Designing a minibinder against a bacterial protein-tyrosine-phosphatase

The target was a bacterial protein-tyrosine-phosphatase.

Target sequence: MPSFLFVCTGNICRSPTAEAVFRDRVIGTGLDVYYDSVGTQGYHVGEPPDPRSIEIAQGRNIDMAGLFSRKLEQQDFERFDYLIAMDKGHEQEMHRLCSFEEHHQKVKLLMDYHLDYRGMDVPDPYYGDMKGFEHTYDLIEQGVDALIKELL

Starting binder sequence: MKKLKDLPPINRKLTEEEQKELYFFARSYLKDEEVKNFYGDLYRLLKNNPSLFALYSVEIYKEIFKEFYKESKEEGKTAKEIFKEYFLN

Predicted starting complex, target first:
Amino acid sequence: MPSFLFVCTGNICRSPTAEAVFRDRVIGTGLDVYYDSVGTQGYHVGEPPDPRSIEIAQGRNIDMAGLFSRKLEQQDFERFDYLIAMDKGHEQEMHRLCSFEEHHQKVKLLMDYHLDYRGMDVPDPYYGDMKGFEHTYDLIEQGVDALIKELL
Amino acid sequence: MKKLKDLPPINRKLTEEEQKELYFFARSYLKDEEVKNFYGDLYRLLKNNPSLFALYSVEIYKEIFKEFYKESKEEGKTAKEIFKEYFLN
Repeated sequence: MPSFLFVCTGNICRSPTAEAVFRDRVIGTGLDVYYDSVGTQGYHVGEPPDPRSIEIAQGRNIDMAGLFSRKLEQQDFERFDYLIAMDKGHEQEMHRLCSFEEHHQKVKLLMDYHLDYRGMDVPDPYYGDMKGFEHTYDLIEQGVDALIKELL
Repeated sequence: MKKLKDLPPINRKLTEEEQKELYFFARSYLKDEEVKNFYGDLYRLLKNNPSLFALYSVEIYKEIFKEFYKESKEEGKTAKEIFKEYFLN
């Protein structure tokens, strides 16, 4: 059973969007998968996704029910097969937090799965406008679809 | 506690506030890492299957979490194995 953890800073904009898109694609397929999302920082623990992220997702028929922010914990590196960073900053922070050498190979960058966008960051939309949220959503959707195609 | 099959389903989806209450319940055992991890796994499995938020009340889910943990201890089963037996077969 492959397991996926989507990681960003606050776990209210980018990583819960990735989780919700992933959930939409795998629900009803019979695939035996296990997944979650977290933040590298605890500023928003317990909060639902940002209302702007929810609005964009709703307009695309993507449900964000049940999602609440939590902070990345050391045991997440053991308990998940893939830890998927939204940007290179998250990737670097996860590598810094690895306690065991074998955990480093679990850390991946989302857009590296996309043949055309390898190495691209998913930008943080938090301080921007709704066009920024739409752009971030579109990148995440493409990255998640590419991830699913490669690994599932 | 009654067997899970004997519990009546509700006819509405849990509200965001009820989902948050269940999320918080699942994390309230911070002093006991094993219980915290098990309840956290159960909550994660529920949100992976969000149609289940229309099946039982928050209070019933809290009791289900407790009963599933008891079964895990008695039979050496993971949260996923027990959840699958009761919800996904």

All structures and effects on binding described here were predicted by computer, and none was measured in a laboratory.

1. The first candidate carried the binder mutations K47->M and P50->W. K47, in helix 2, formed salt bridges with the target's E19 and D36, while P50, in helix 3, rested against the target's R23 and I27. The predicted verdict for binding was a large impairment, and the starting design was kept. No reliable complex emerged. Methionine cannot pair with acidic residues, and tryptophan may have been too bulky for the proline's place.

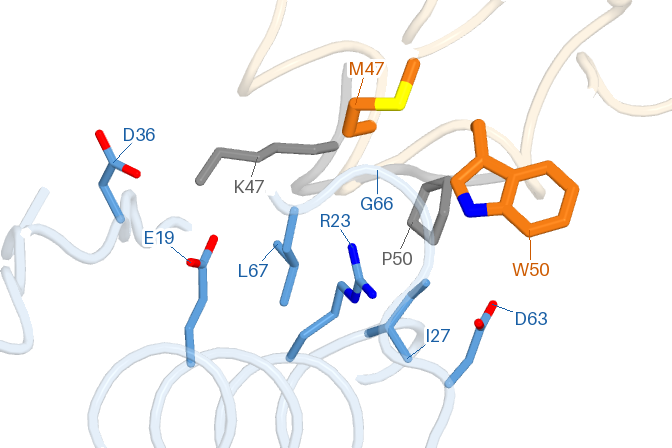
K47->M and P50->W near the target's E19, R23, I27 and D36, with old side chains in gray, new ones in orange and target residues in blue. Here and below, any dashes link polar atoms that lie close in one sampled model; the discussion ignores those that don't recur across predictions.

2. K36->P and D41->E both altered helix 2. K36 formed a salt bridge with the target's E73, and D41 bonded to the target's Y34 and R79. This variant probably bound much worse and was dropped. Its placement on the target was uncertain. Proline is the likelier cause, since it removes the charge and tends to break a helix.

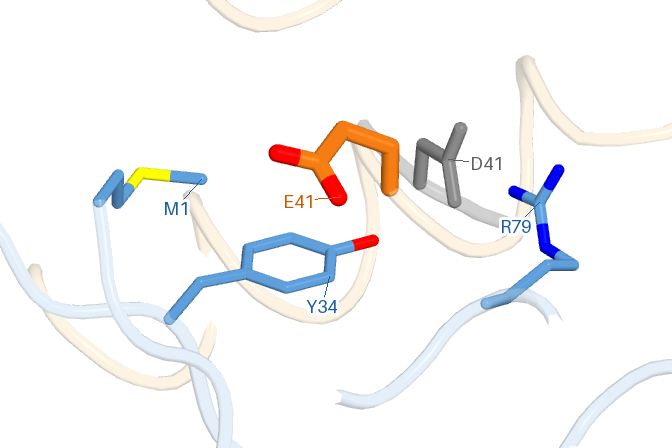
D41->E beside the target's Y34 and R79, with the variant laid onto the earlier design's pose.

3. This candidate combined E16->Q, R27->E and L45->Y. In helix 1, E16 lay against the target's P48 and F68, and R27 paired with the target's E73 while sitting close to the positive R70. L45, in helix 2, touched the target's Y34. After these mutations, the predicted affinity was higher, making this the best design so far. Q16 and Y45 kept the same partners, E27 only grazed the target's R70, and binder R44 lost its packing with the target's Y35 and F80. Relief of charge repulsion at position 27 may have helped, as may an aromatic ring at 45.

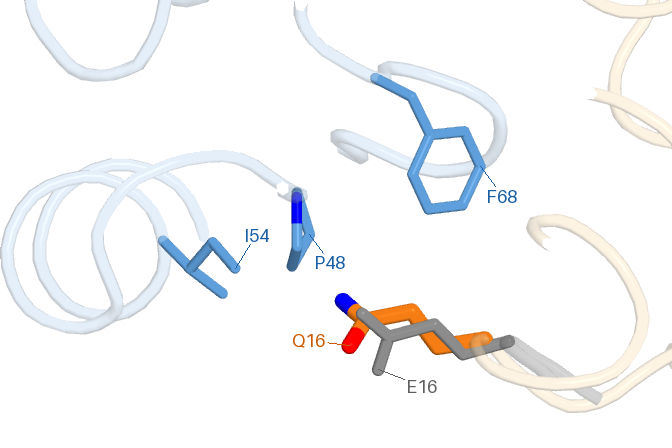
E16->Q with the target's P48, I54 and F68.

4. A variant with D41->E and Y43->L was built from the best design so far. D41 bonded to the target's Y34 and R79, and Y43, also in helix 2, hydrogen-bonded to the backbone of the target's G66. The variant was predicted to be by far the weaker binder and was set aside. E41 hardly reached the target's Y34, and L43 made no lasting contact. Leucine has no hydroxyl to offer a backbone, which may explain the loss.

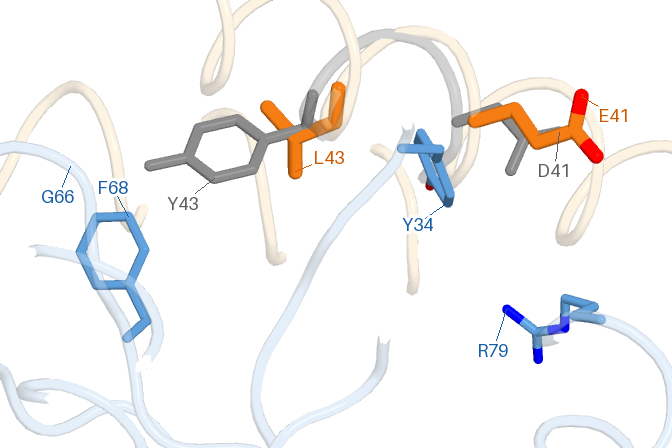
D41->E and Y43->L with the target's Y34, G66, F68 and R79.

5. Next came Y23->V and Y45->P. Binder Y23, in helix 1, leaned on the target's F68 and hydrogen-bonded to the backbone of S69, while Y45 met the target's Y34. When both were replaced, the modelled complex was much weaker, and the candidate was discarded. It had no dependable binding position. Aromatic packing was given up at both sites, and proline probably distorted helix 2.

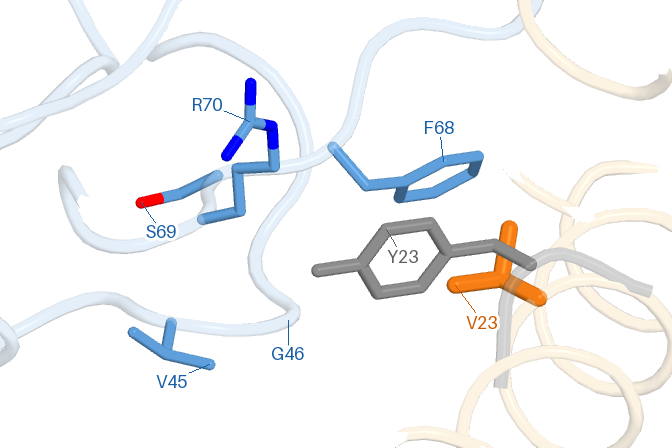
Y23->V near the target's F68, S69 and R70, with the variant laid onto the earlier design's pose.

6. K20->F changed a helix 1 residue touching the target's F68, and K47->R changed the partner of the target's E19 and D36. The pair was expected to weaken the complex and was not kept. F20 also reached the target's G46, which binder F24 stopped touching. R47 kept the salt bridges and added contacts with the target's G66 backbone and L67. These contacts do not readily explain the decline.

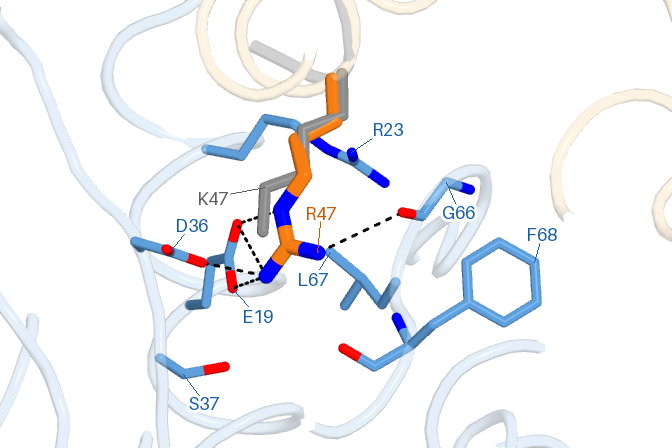
K47->R among the target's E19, D36, G66 and L67.

7. This candidate introduced K20->N and R44->N. K20 touched the target's F68. R44, in helix 2, hydrogen-bonded to the target's Y34 and formed a salt bridge with D36, despite the nearby positive R70 and R79. The computed verdict was severe impairment, so neither mutation was retained. The binder could not be placed with confidence. Asparagine is short and neutral, and probably could not replace the arginine's reach to the target's strand.

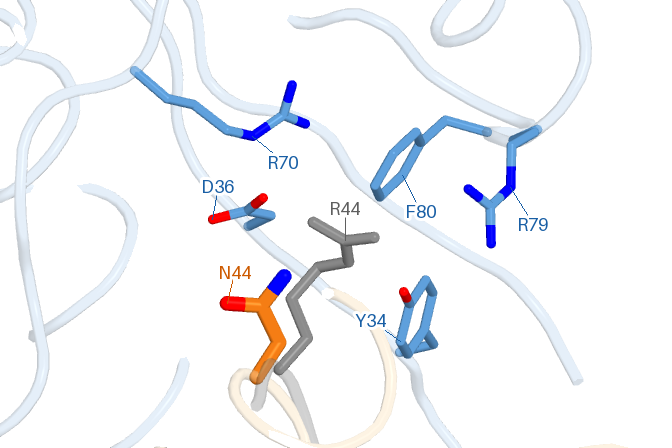
R44->N near the target's Y34, D36, R70 and R79, with the variant laid onto the earlier design's pose.

8. Y23->R and K36->Q replaced the tyrosine against the target's F68 and S69 and the lysine paired with the target's E73. The variant probably bound far worse and was not adopted. The new arginine kept the tyrosine's contacts, but Q36 had no stable partner and binder F24 left the target's G46. The missing salt bridge could be responsible, as could exchanging an aromatic ring for a positive charge near the target's R70.

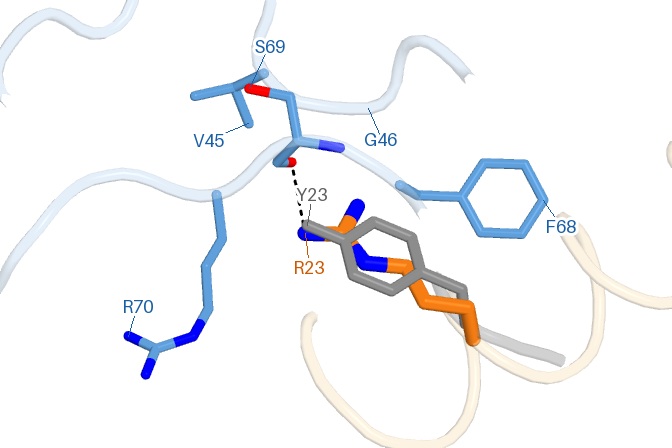
Y23->R with the target's G46, F68, S69 and R70.

9. R44->E was combined with P50->W. R44 held the target's Y34 and D36, and P50 sat against the target's R23 and I27. Afterward the predicted affinity was much lower, and the best design so far stood. No convincing arrangement was found. Glutamate would face the negative D36 of the target and probably be repelled, although the large tryptophan was again a suspect.

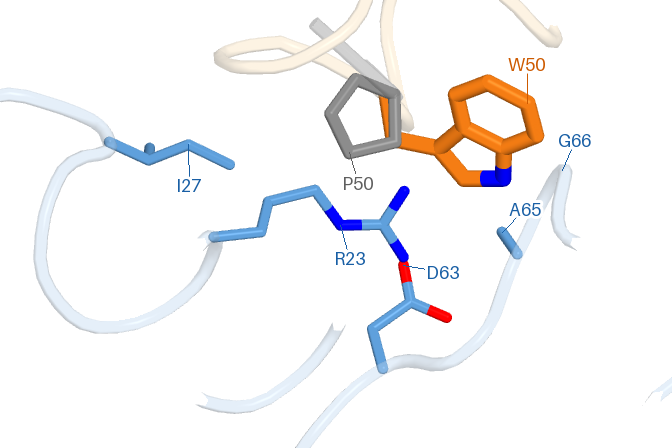
P50->W near the target's R23 and I27, with the variant laid onto the earlier design's pose.

10. D41->A, Y43->L and R44->H were made together in helix 2. The original residues bonded to the target's Y34 and R79, its G66 backbone, and its Y34 and D36, respectively. Against the best design so far, this was predicted to be a much weaker binder and was rejected. The structure of the complex remained unsettled. Alanine and leucine side chains cannot hydrogen-bond, and histidine is shorter than arginine and mostly uncharged, so much of the helix's polar grip was probably lost.

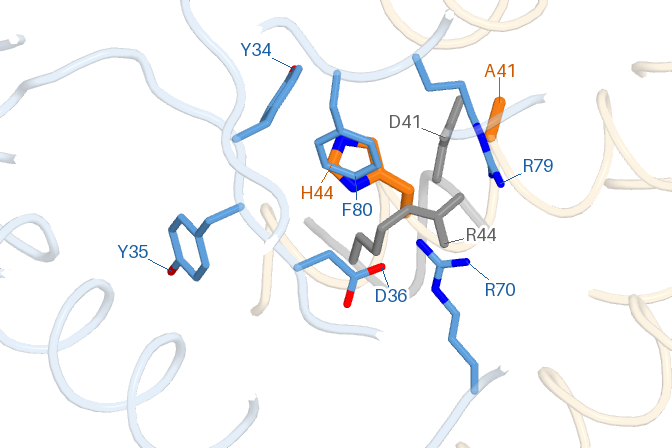
R44->H and D41->A with the target's Y34, D36, R70 and R79.

11. This candidate carried F24->Y, R44->Y and N48->M. F24, in helix 1, touched the target's G46, R44 engaged the target's Y34 and D36, and N48, in helix 2, hydrogen-bonded to the backbone of the target's Y35. With these mutations the modelled complex was far weaker, and they were dropped. No trustworthy pose resulted. Tyrosine lacks the arginine's charge and methionine lacks the asparagine's amide, which plausibly loosened the hold on the target's strand.

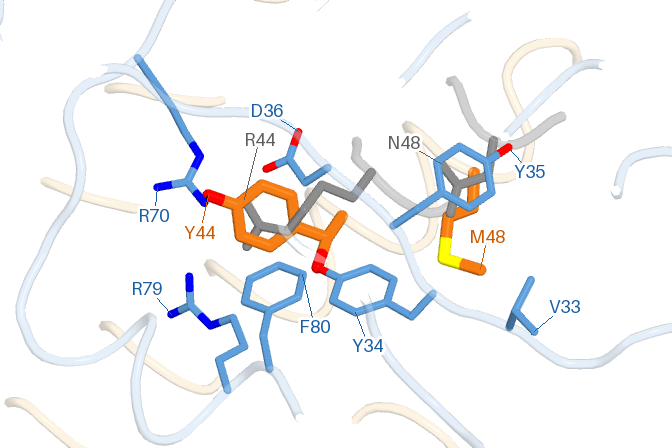
R44->Y and N48->M with the target's Y34, Y35 and D36.

12. Y23->F removed the hydroxyl from the ring that contacted the target's F68 and S69, and E63->K changed a helix 4 residue with no consistent target contact. Together they were expected to strengthen the complex, and this became the best design so far. F23 stayed against the target's F68 without the bond to S69, suggesting that the ring mattered more than the hydroxyl. Binder K63 remained out of contact, though it may have acted through overall charge or the fold.

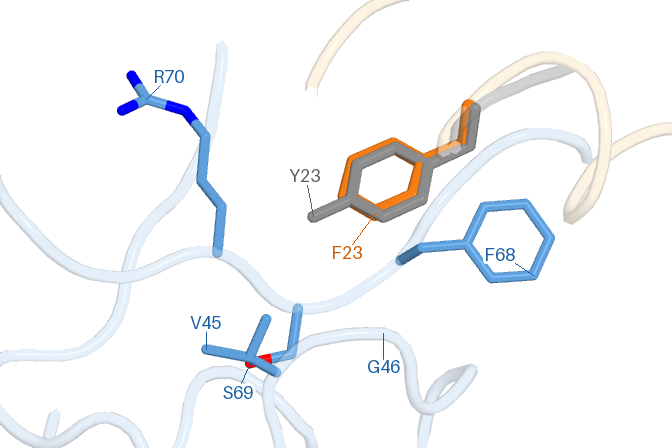
Y23->F with the target's G46, F68, S69 and R70.

13. N37->D and K47->S both fell in helix 2. N37 hydrogen-bonded to the target's Q75, and K47 paired with the target's E19 and D36. The prediction for binding was a major impairment, and the candidate went no further. Its position on the target was unresolved. Serine is too short and lacks the charge to bridge those acidic residues, a likely cause, though the aspartate may also have contributed.

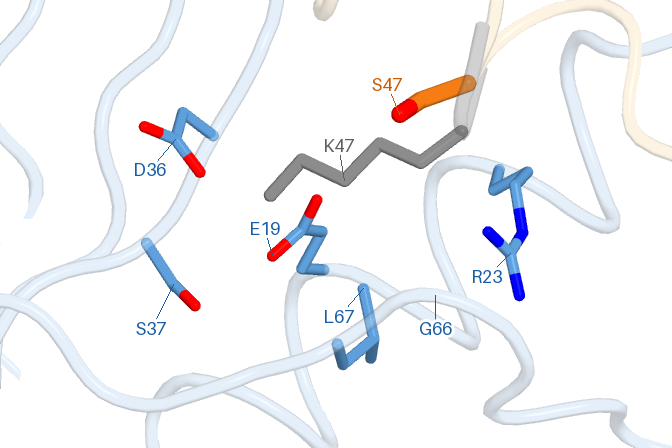
K47->S near the target's E19, R23 and D36, with the variant laid onto the earlier design's pose.

14. F24->A and K80->Y lay far apart in the binder's sequence. F24 touched the target's G46, while K80, in helix 5, touched the target's M1 and formed a salt bridge with D32. This variant probably bound much less well and was abandoned. It gave no credible complex. Losing the salt bridge may have hurt, and alanine may have left a gap where the ring had been.

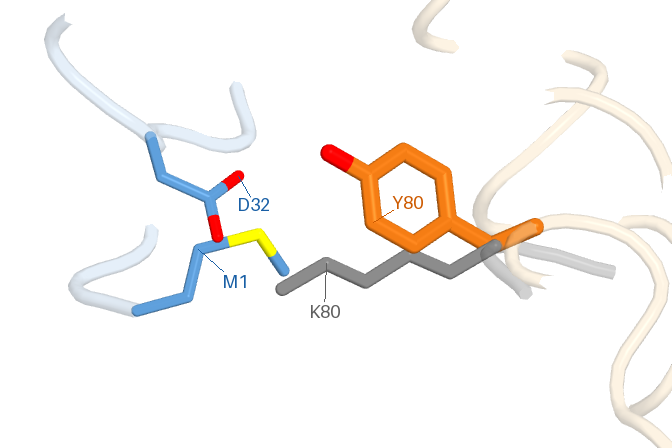
K80->Y near the target's M1 and D32, with the variant laid onto the earlier design's pose.

15. The mutations here were Q19->L, R44->H and N48->Q. Binder Q19, in helix 1, hydrogen-bonded to the target's G66 backbone and touched F68. R44 held the target's Y34 and D36, and N48 lay against the target's Y35. After the substitutions, the computed affinity was far lower, and none was kept. The binding geometry was unclear. Leucine cannot form the glutamine's hydrogen bond, and histidine was probably again a poor substitute for arginine.

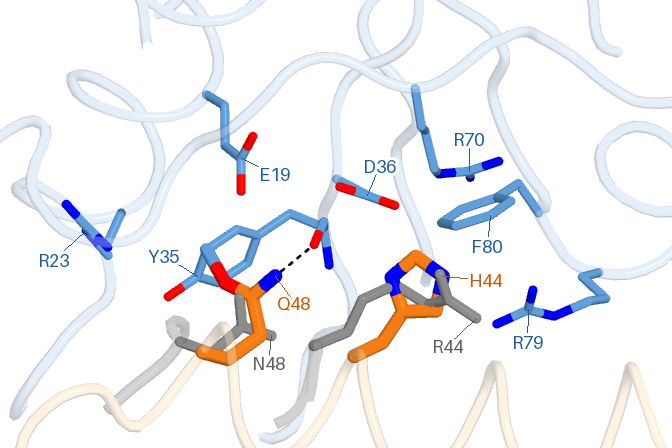
R44->H and N48->Q with the target's Y34, Y35 and D36.

16. F23->L and K84->R were applied to the best design so far. F23 rested on the target's F68, and K84, in helix 5, paired with the target's D32. The result was predicted to be a far weaker binder and was discarded. It could not be positioned reliably. Since arginine preserves the charge, suspicion falls mainly on leucine, which lacks a flat ring to lay against the target's F68.

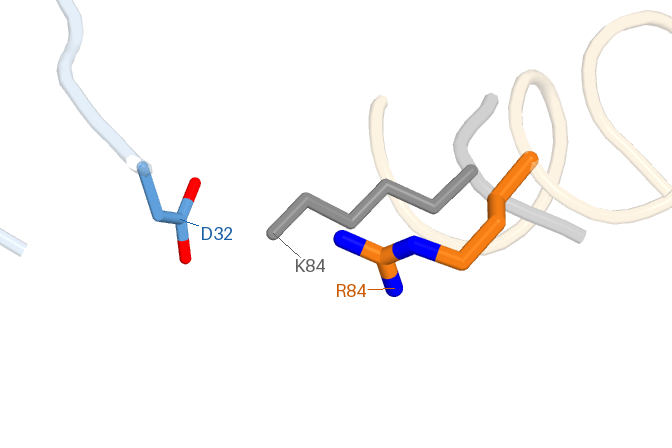
K84->R beside the target's D32, with the variant laid onto the earlier design's pose.

17. D41->E was paired with I60->N. D41 hydrogen-bonded to the target's Y34 and formed a salt bridge with R79, whereas I60, in helix 4, had no regular target contact. When both were introduced, the modelled complex was tighter, giving a new best design so far. E41 simply packed against the target's Y34, and N60 stayed off the interface. Binder E33 and N37 gained hydrogen bonds to the target's Q75 and R79, respectively, perhaps through a small shift of helix 2. Glutamate was evidently tolerated here, which points toward K36->P and Y43->L as the trouble in candidates 2 and 4.

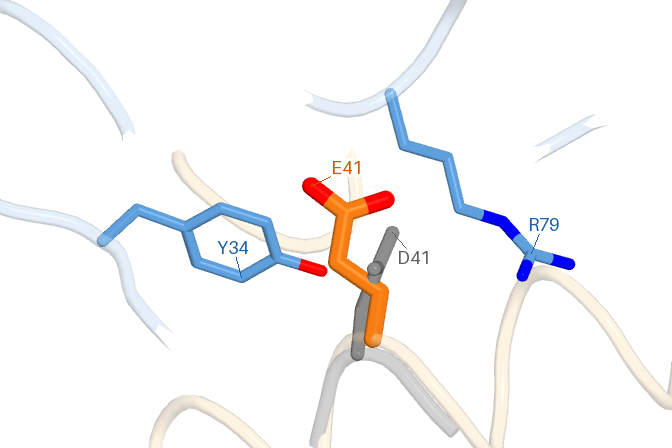
D41->E with the target's Y34 and R79.

18. This candidate carried N48->L and F53->L. N48 hydrogen-bonded to the target's Y35 backbone, and F53, in helix 3, covered the target's A65 and G66. The mutations were expected to weaken the complex greatly and were not retained. No well-defined pose appeared. Leucine probably replaced neither the amide's bonding nor the ring's broad surface.

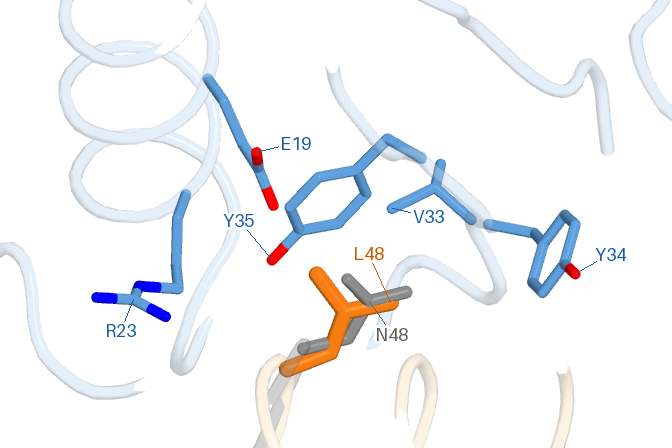
N48->L near the target's V33, Y34 and Y35, with the variant laid onto the earlier design's pose.

Candidate 17 was the best design overall, carrying E16->Q, Y23->F, R27->E, D41->E, L45->Y, I60->N and E63->K. It was predicted to bind far better than the starting design, with a confidently modelled interface.

Final binder sequence: MKKLKDLPPINRKLTQEEQKELFFFAESYLKDEEVKNFYGELYRYLKNNPSLFALYSVENYKKIFKEFYKESKEEGKTAKEIFKEYFLN

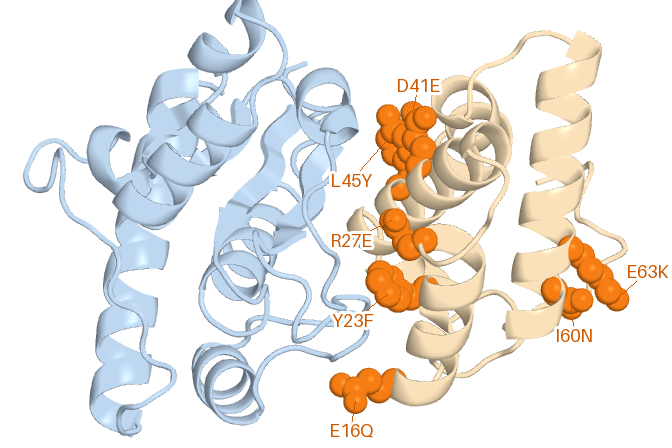
The whole final complex, with the target in pale blue, the binder in pale orange and side chains that differ from the start as orange spheres.

Mutations were always made in groups, so what this target wants at any one position is an inference. The predictions favored a binder whose helix 2 keeps R44 and K47 against the target's acidic D36 and E19, N48 at the Y35 backbone, and Y43 at the G66 backbone. They favored aromatic rings at binder positions 23, 24, 45 and 53, facing the target's F68, G46, Y34 and A65–G66, respectively, along with the compact P50 against R23 and I27. Around these, the preferred design had K36 paired with the target's E73, K80 and K84 with D32, and amides at binder positions 19 and 37 for hydrogen bonds. The predictions argued against proline within helix 2, tryptophan at 50, replacing R44 or K47, and, more tentatively, additional positive charge beside the target's R70.